Reading a minibinder's interface with a bacterial methyltransferase

Our starting design is a 69-residue minibinder that lays its fourth strand alongside a strand of its target, a class I SAM-dependent methyltransferase from Bacillota. Every structure and binding effect here is a model's prediction, and none is an experimental finding.

The target: MANKSIHDTNKNYWDNTADEWFGVTALPTYGVQFITEDELNLFGDVSGKKLLDIGCGSGHSLKYHGDHKAAELWGLDMSTKQIENADKYLKECGYSAKLINAPMEVDAGIPLDYFDYVYSIYAVGWATDLQCTFDRIASYLKKDGVFIFSWKHPLHHCVIVEDDKLIFDKSYFDESWFTYLNDGFAITLCNRKIPTYINALAKAGFVVEYMAEETDKETMLATSDLSERSKKAKMLPLSFVIKARKL

The starting binder: MELLSVQVSRKNGKIRRAIFYFEIDGEEKTVTAYFDEDGELIQYEAYNMDLEEIEDVMEVVEETLEEIQ

The predicted pose of the binder on its target:
Amino acid sequence: MANKSIHDTNKNYWDNTADEWFGVTALPTYGVQFITEDELNLFGDVSGKKLLDIGCGSGHSLKYHGDHKAAELWGLDMSTKQIENADKYLKECGYSAKLINAPMEVDAGIPLDYFDYVYSIYAVGWATDLQCTFDRIASYLKKDGVFIFSWKHPLHHCVIVEDDKLIFDKSYFDESWFTYLNDGFAITLCNRKIPTYINALAKAGFVVEYMAEETDKETMLATSDLSERSKKAKMLPLSFVIKARKL
Amino acid sequence: MELLSVQVSRKNGKIRRAIFYFEIDGEEKTVTAYFDEDGELIQYEAYNMDLEEIEDVMEVVEETLEEIQ
């Protein structure tokens, strides 16, 4: 019951803010001031492969894989506006994609045991039921298929800059639900600890093959005139990415 | 619903963070407002509130911020 109300709240948020998020946080980027796919090469060679983007937004990560010769591009997003933007964008780029307007937690008619890769770039953390979502993702993948996702690092949520110092103003152990309010629109999530993701992957039948928490080189090398966000990024991760394999 | 207190953090006279403590149905709940270095609102964060509770408290939060800035 609570998940249905959260879905309605979050869909309303994305439908009304989709244009502001156009192209934001998409491959080759994984997150904020973070090492990119060009350096990590987590996907390897996707030519001829079947790919599903969970929380595809405006379709920029799908376009990225189209440019790398993926054979099939599928996208899922709960926002009607995001799906409309993705369809328009991908067609303008010369790509055909199968786009589905549905929450990630439900049966949306996605083929089982079909995909070589499923991925979620700064999206799966919005899940109202993480375990259900990971179980469904596992079901979409072929045996030995790969799931890659990135999200905001839970430490980033807990730490602010105050008087040029890094201060914890929230507990890392607090996974309670909270709501951001911006411009009259609300979006609700929880801040999950890293082990919460790892344990959910294991229960869904994945083995974690790689995880990165690496701030990009430009930020790490900077030594003067640092913004508050850069001061944080030099001391703690702002994002993370996980690569997991379905056994 | 009752506003119990407001904790304000400032730098150079500008609010950086304001924590609003409310009593709602016998429970203490919070809204935090975060501001950037230029004094511009970044976001509000509301914990353990439903949308109706948020709507009620945000009127008070916004009015109070106008008075203390």

Binder Y44, A46 and N48 make backbone hydrogen bonds to target L181, T179 and W177, respectively. The binder's helix rests against this seam, while its other strands face a charged stretch that includes target E162, D169 and K170. Each variant is built on the baseline, meaning the best design so far. Residues belong to the binder unless identified as the target's.

1. Does the M58W variant bind more tightly or more loosely than the baseline? More loosely, the model predicts, so M58 stays. Both side chains reach from the helix to target L181. The contacts do not explain the loss, though a rigid, bulky ring may fit less comfortably than flexible methionine.

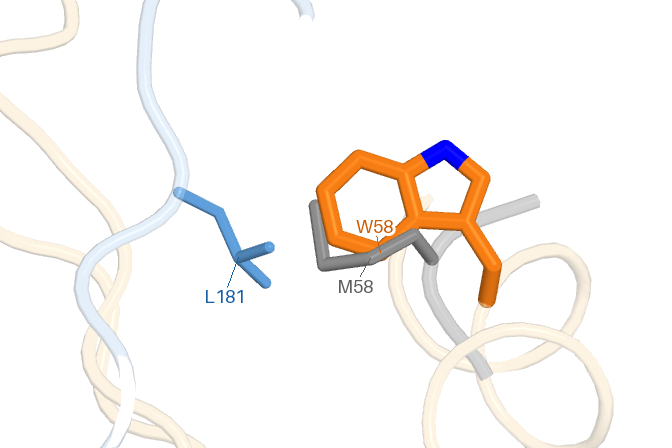
M58W beside target L181, with the old side chain gray, the new one orange and the target residue blue. Throughout, dashed lines are the polar contacts of just the one model drawn; the description keeps to bonds found in a majority of the models.

2. Does R16H leave affinity intact? No, predicted affinity drops, and the edit is set aside. On the second strand, R16 forms a salt bridge with target E228. Histidine, shorter and mostly uncharged, lies against target E162 instead, which seems a poor exchange for the charge pair.

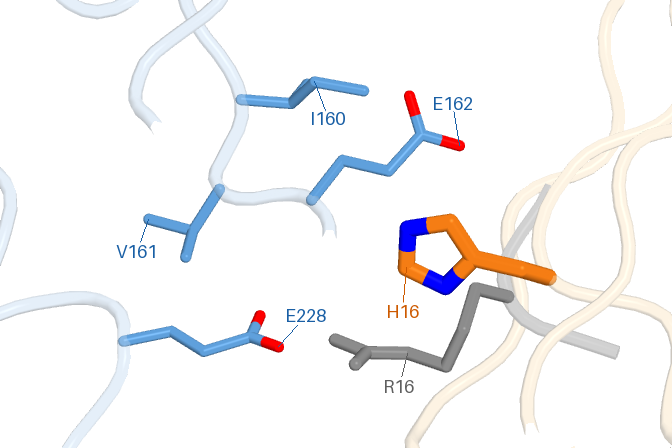
R16H with target I160, V161, E162 and E228.

3. One colleague thinks L51F with I54L weakens binding, and another disagrees: whose side do you take? The prediction supports the first, so neither edit stays. In the helix, L51 rests on target T9, whereas phenylalanine only grazes target A186. Leucine at 54 still meets target T179 and L181. Lost packing at 51 may matter, but either edit could be responsible.

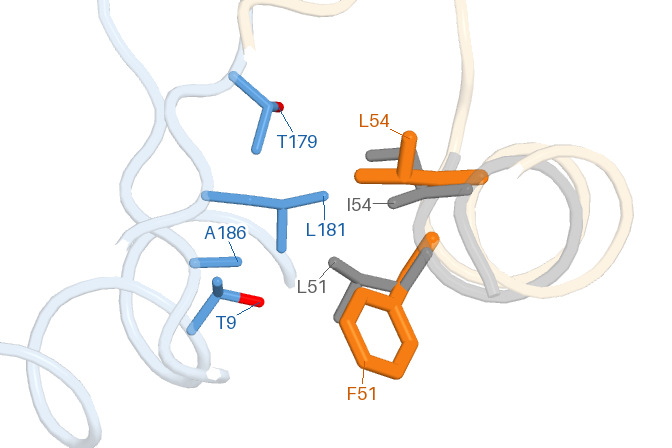
L51F and I54L with target T9, T179, L181 and A186.

4. Would you estimate that Y34D improves, impairs or maintains binding? It likely impairs it, by the model's account, and Y34 stays. This third-strand tyrosine hydrogen-bonds to target D169 and K170, while aspartate, probably too short, finds no lasting partner. Binder R17 also loses its salt bridge to target E162 and ends up near the like charge of target K170.

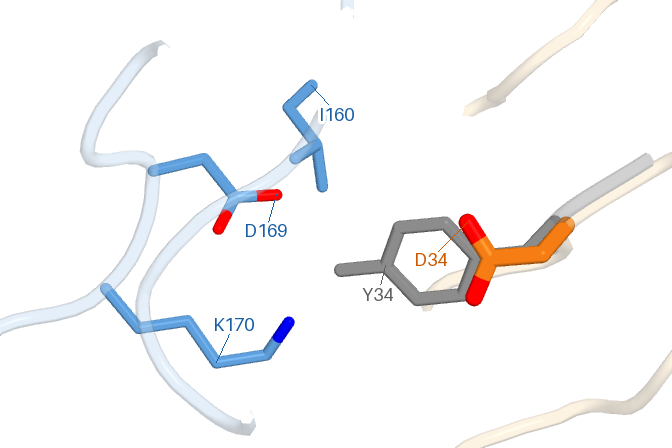
Y34D with target I160, D169 and K170.

5. Does R16Y retain, exceed or fall short of the baseline's binding? It is predicted to fall short and is dropped. Tyrosine touches and hydrogen-bonds to target E162, but the salt bridge to target E228 goes, as does the one between binder R17 and target E162. Alongside the histidine result, this suggests that position 16 benefits from a long, positive side chain.

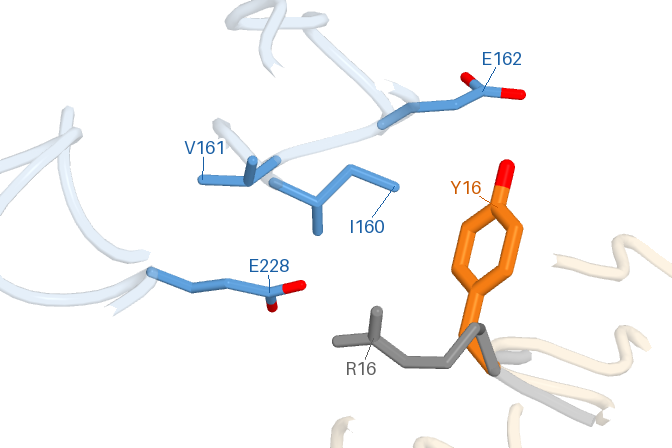
R16Y with target I160, V161, E162 and E228.

6. Does I54M disrupt association with the target? Yes, modelled association weakens, so I54 stays. Both residues pack from the helix against target T179 and L181, leaving the cause unclear. Perhaps branched isoleucine holds a useful shape that the more mobile methionine does not.

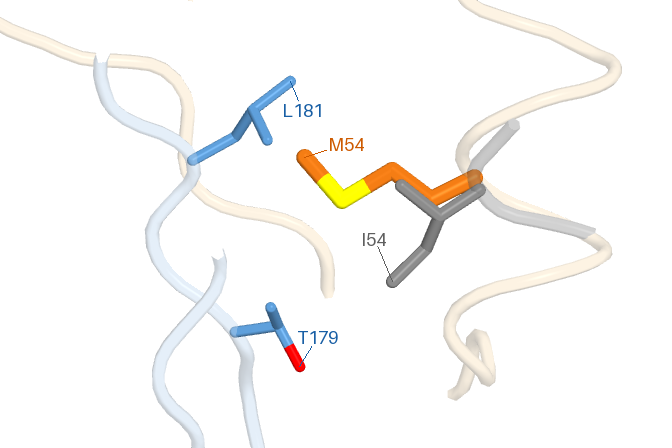
I54M with target T179 and L181.

7. Is the R17S variant a tighter or a looser binder than the baseline? Looser, as computed, and we keep R17. From the second strand, arginine leans on target I160 and pairs with the acidic target residues E162 and D169. Serine sustains none of this, presumably lacking both the reach and the charge.

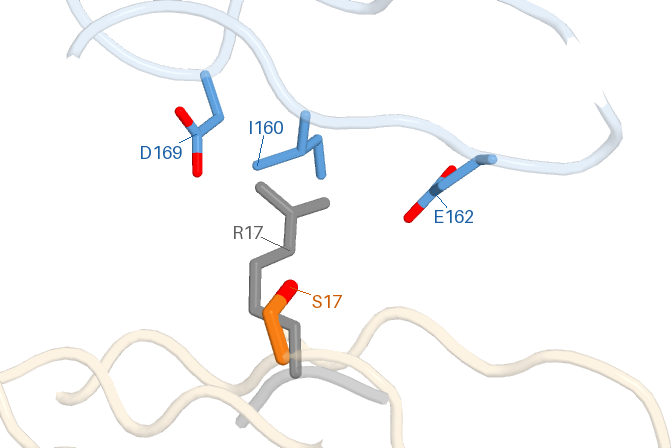
R17S with target I160, E162 and D169.

8. Does Q43Y leave affinity unchanged? No, predicted affinity increases, and Y43 joins the baseline. Both residues lie against target Y180 from the fourth strand, but a ring plausibly offers that aromatic neighbor a broader nonpolar surface. Binder E45 also gains packing against target F178.

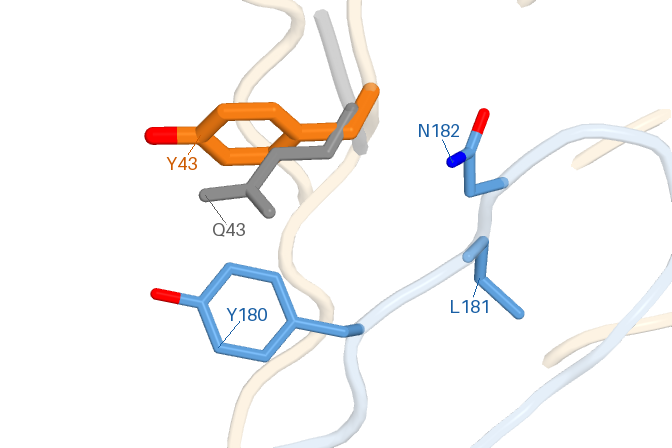
Q43Y with target Y180, L181 and N182.

9. A colleague asks whether Y44F with A46T binds more poorly than the baseline: what would you say? Yes, far more poorly in the model, so both edits are discarded. These fourth-strand positions keep their backbone bonds to target L181 and T179, the ring still meets target L181, and binder E37 even gains a hydrogen bond to the backbone of target E228. The contacts leave the loss unexplained. The missing hydroxyl at 44 and the added bulk at 46 are both suspects.

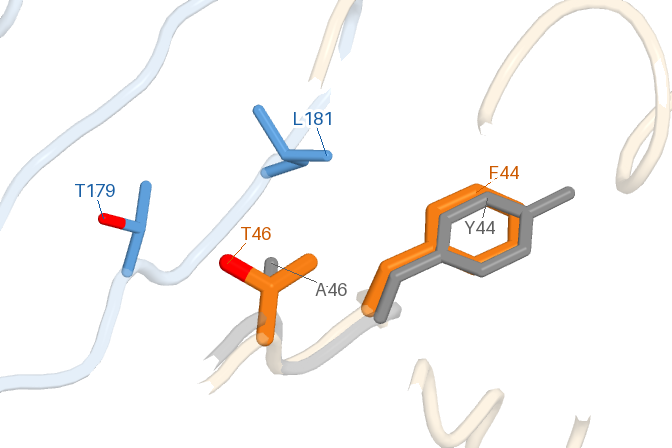
Y44F and A46T with target T179 and L181.

10. Should K11S improve, impair or maintain binding? It is expected to improve it, and S11 enters the baseline. This first-strand lysine pairs with target D164 in the starting design, but by now only brushes target D163. Serine hydrogen-bonds to that same D163, suggesting that a short polar group suits this target loop better than a long, mobile one.

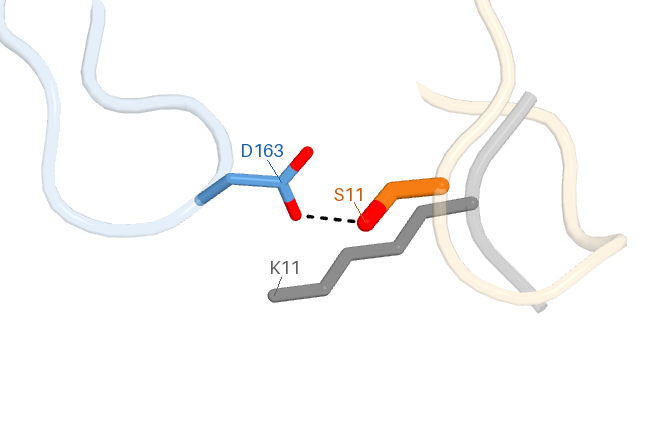
K11S with target D163.

11. Does Y44Q with I54M match, exceed or fall short of the baseline? Its predicted binding falls far short, and neither edit is kept. Q44 preserves the backbone bond and packing with target L181, and M54 still meets target T179 and L181. Elsewhere, R17 gains a salt bridge to target D169, but Y47 loses its packing against target K170, and N48 its backbone bond to target W177. The seam may be loosening. I54M is unfavorable alone on the earlier baseline, so we cannot put all the blame on Y44Q.

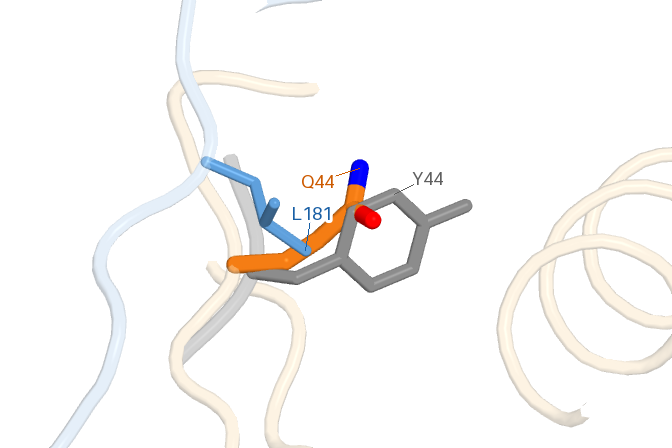
Y44Q with target L181.

12. Does A46S with I54V disrupt association? Yes, severely, according to the prediction, and the baseline stands. Serine keeps the backbone bond to target T179, but the smaller valine loses touch with that residue and meets only target L181. Again N48 loses its bond to target W177 while R17 gains a bridge to target D169. Thinner packing or a poorly placed hydroxyl could contribute, and this variant cannot separate them.

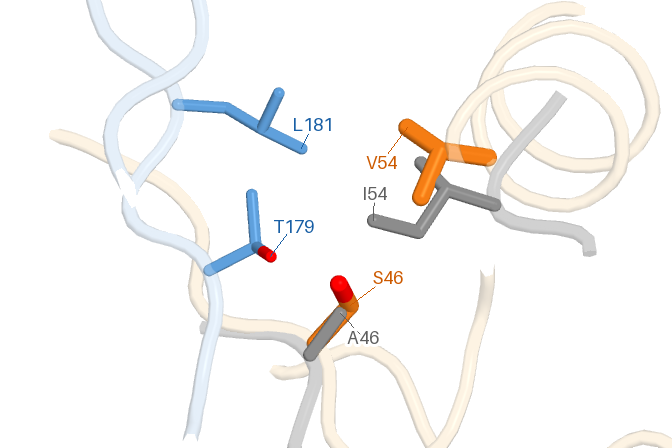
A46S and I54V with target T179 and L181.

13. Does Y43I bind more tightly or more loosely than the baseline? Neither: it is predicted to bind about as well, and Y43 remains. Isoleucine also rests on target Y180, while R17 gains a bridge to target D169 and Y34 gains packing against target I160 and D169. Position 43 seems to need nonpolar surface more than a ring as such.

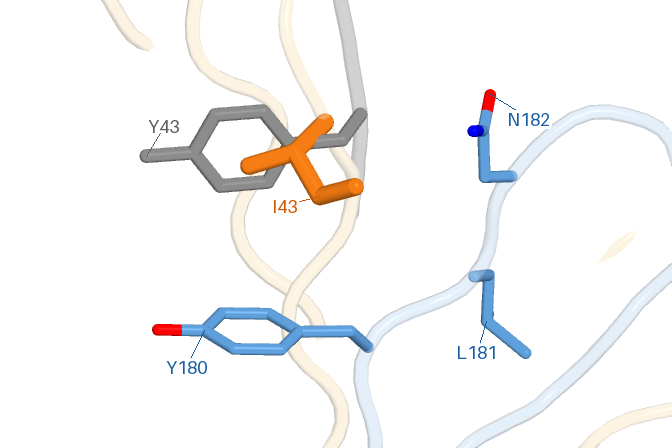
Y43I with target Y180, L181 and N182.

14. Does E37K with L51M leave affinity where it is? No, computed affinity rises, and both edits join the baseline. Loop residue E37 sits against target E228, acid beside acid, and lysine removes that pairing while hardly making contact itself. In the helix, methionine at 51 trades target T9 for packing against target A186. Relief of repulsion, the new packing or both could account for the gain.

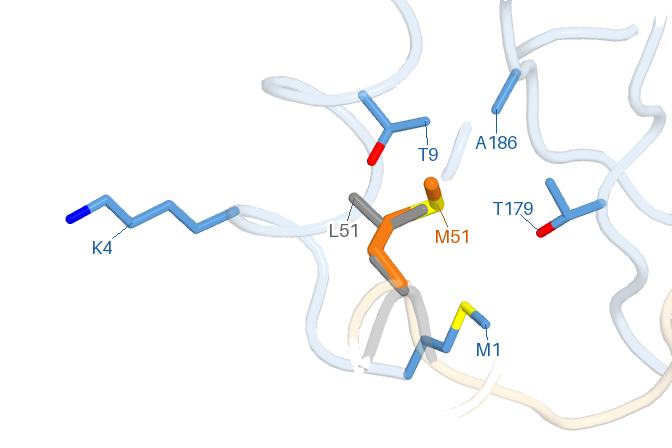
L51M with target M1, K4, T9, T179 and A186.

15. Colleagues disagree over whether A46I binds more poorly than the baseline: what is your opinion? The model says it does, so A46 stays. Isoleucine keeps the backbone bond to target T179 and adds contact with target L181. However, binder I54 loses its own contact with that leucine, and Y47 comes away from target K170. A larger residue here appears to displace its neighbors.

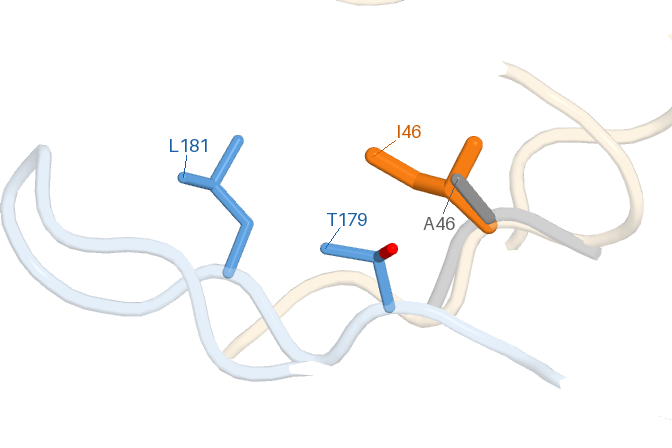
A46I with target T179 and L181.

16. Would you expect N48G to improve, impair or maintain binding? It likely maintains it, on this prediction, and N48 is retained. The loop's backbone bond to target W177 gives way to a glancing touch. That bond seems dispensable, so its loss alone probably does not explain variants 11 and 12.

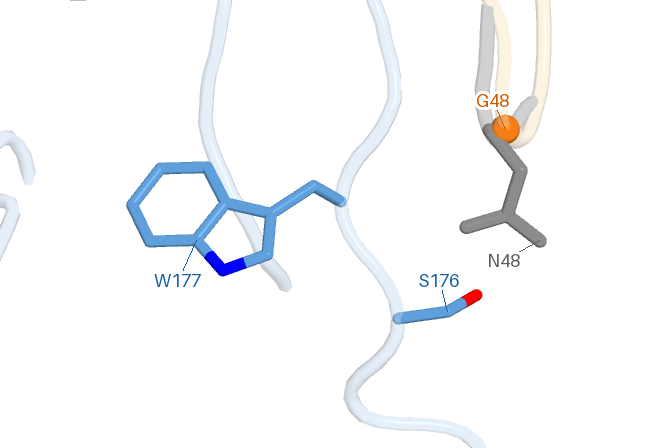
N48G with target S176 and W177.

17. Does I42E retain, exceed or fall short of the baseline's binding? It retains it in the model, and the baseline is unchanged. Either side chain on the fourth strand only skims target N182, which is probably why such a different chemistry matters so little.

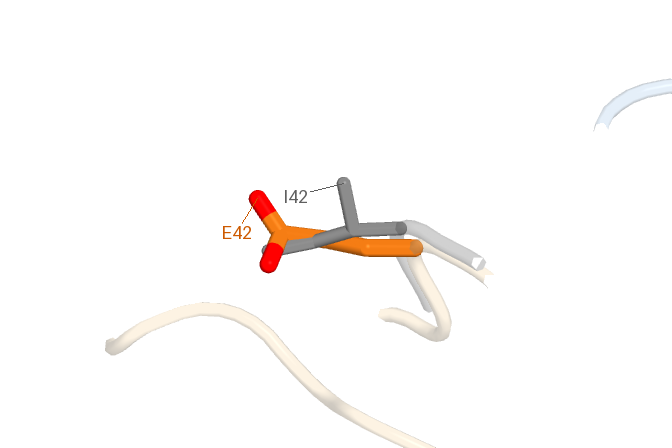
I42E, with no target residue near enough to be drawn.

18. Does I15L disrupt association? No, predicted association is about the same, and I15 stays. Neither residue at this second-strand position keeps contact with the target, so the interface presumably has little to respond to.

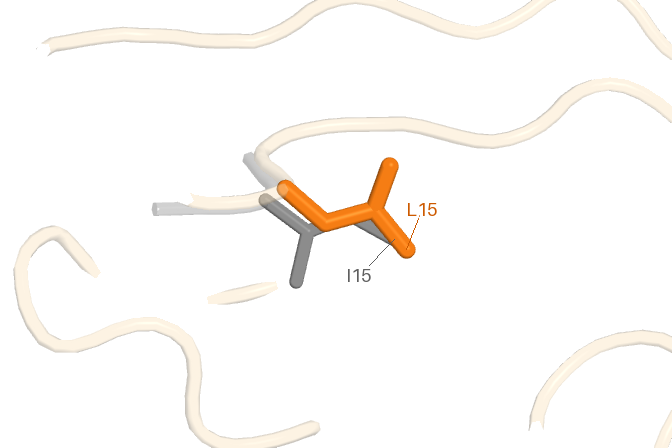
I15L, with no target residue close enough to appear.

The best design overall carries K11S, E37K, Q43Y and L51M. It is predicted to bind far better than the starting design, with a confidently modelled interface.

Its sequence: MELLSVQVSRSNGKIRRAIFYFEIDGEEKTVTAYFDKDGELIYYEAYNMDMEEIEDVMEVVEETLEEIQ

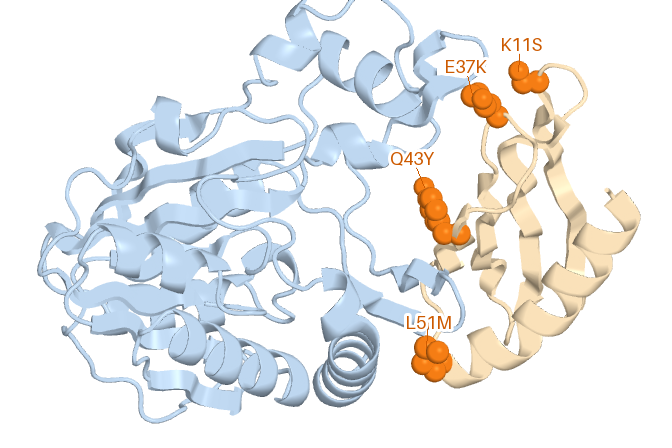
The whole final complex, with the target pale blue, the binder pale orange and the side chains that differ from the start as orange spheres.

What, then, does this target want from a binder? The predictions favor a strand paired with target T179 and L181, with small alanine at binder position 46 and with I54 and M58 packing alongside from the helix. They also favor keeping Y44, although it is only changed together with other edits. Position 43 does well with tyrosine or isoleucine against target Y180. Binder E45 and Y47 meet target K170 and F178, and S9 bonds to target E162, but no variant tests them.

Around that seam, the predictions favor arginines at 16 and 17 facing target E228 and E162, tyrosine at 34 reaching target D169 and K170, and serine at 11 bonding to target D163. K37 and M51 are favored as a pair, removing an acid beside target E228 and adding packing against target A186. The predictions count against giving up either arginine, replacing Y34 with a short acid, reshaping I54, or adding bulk at 46 or 58.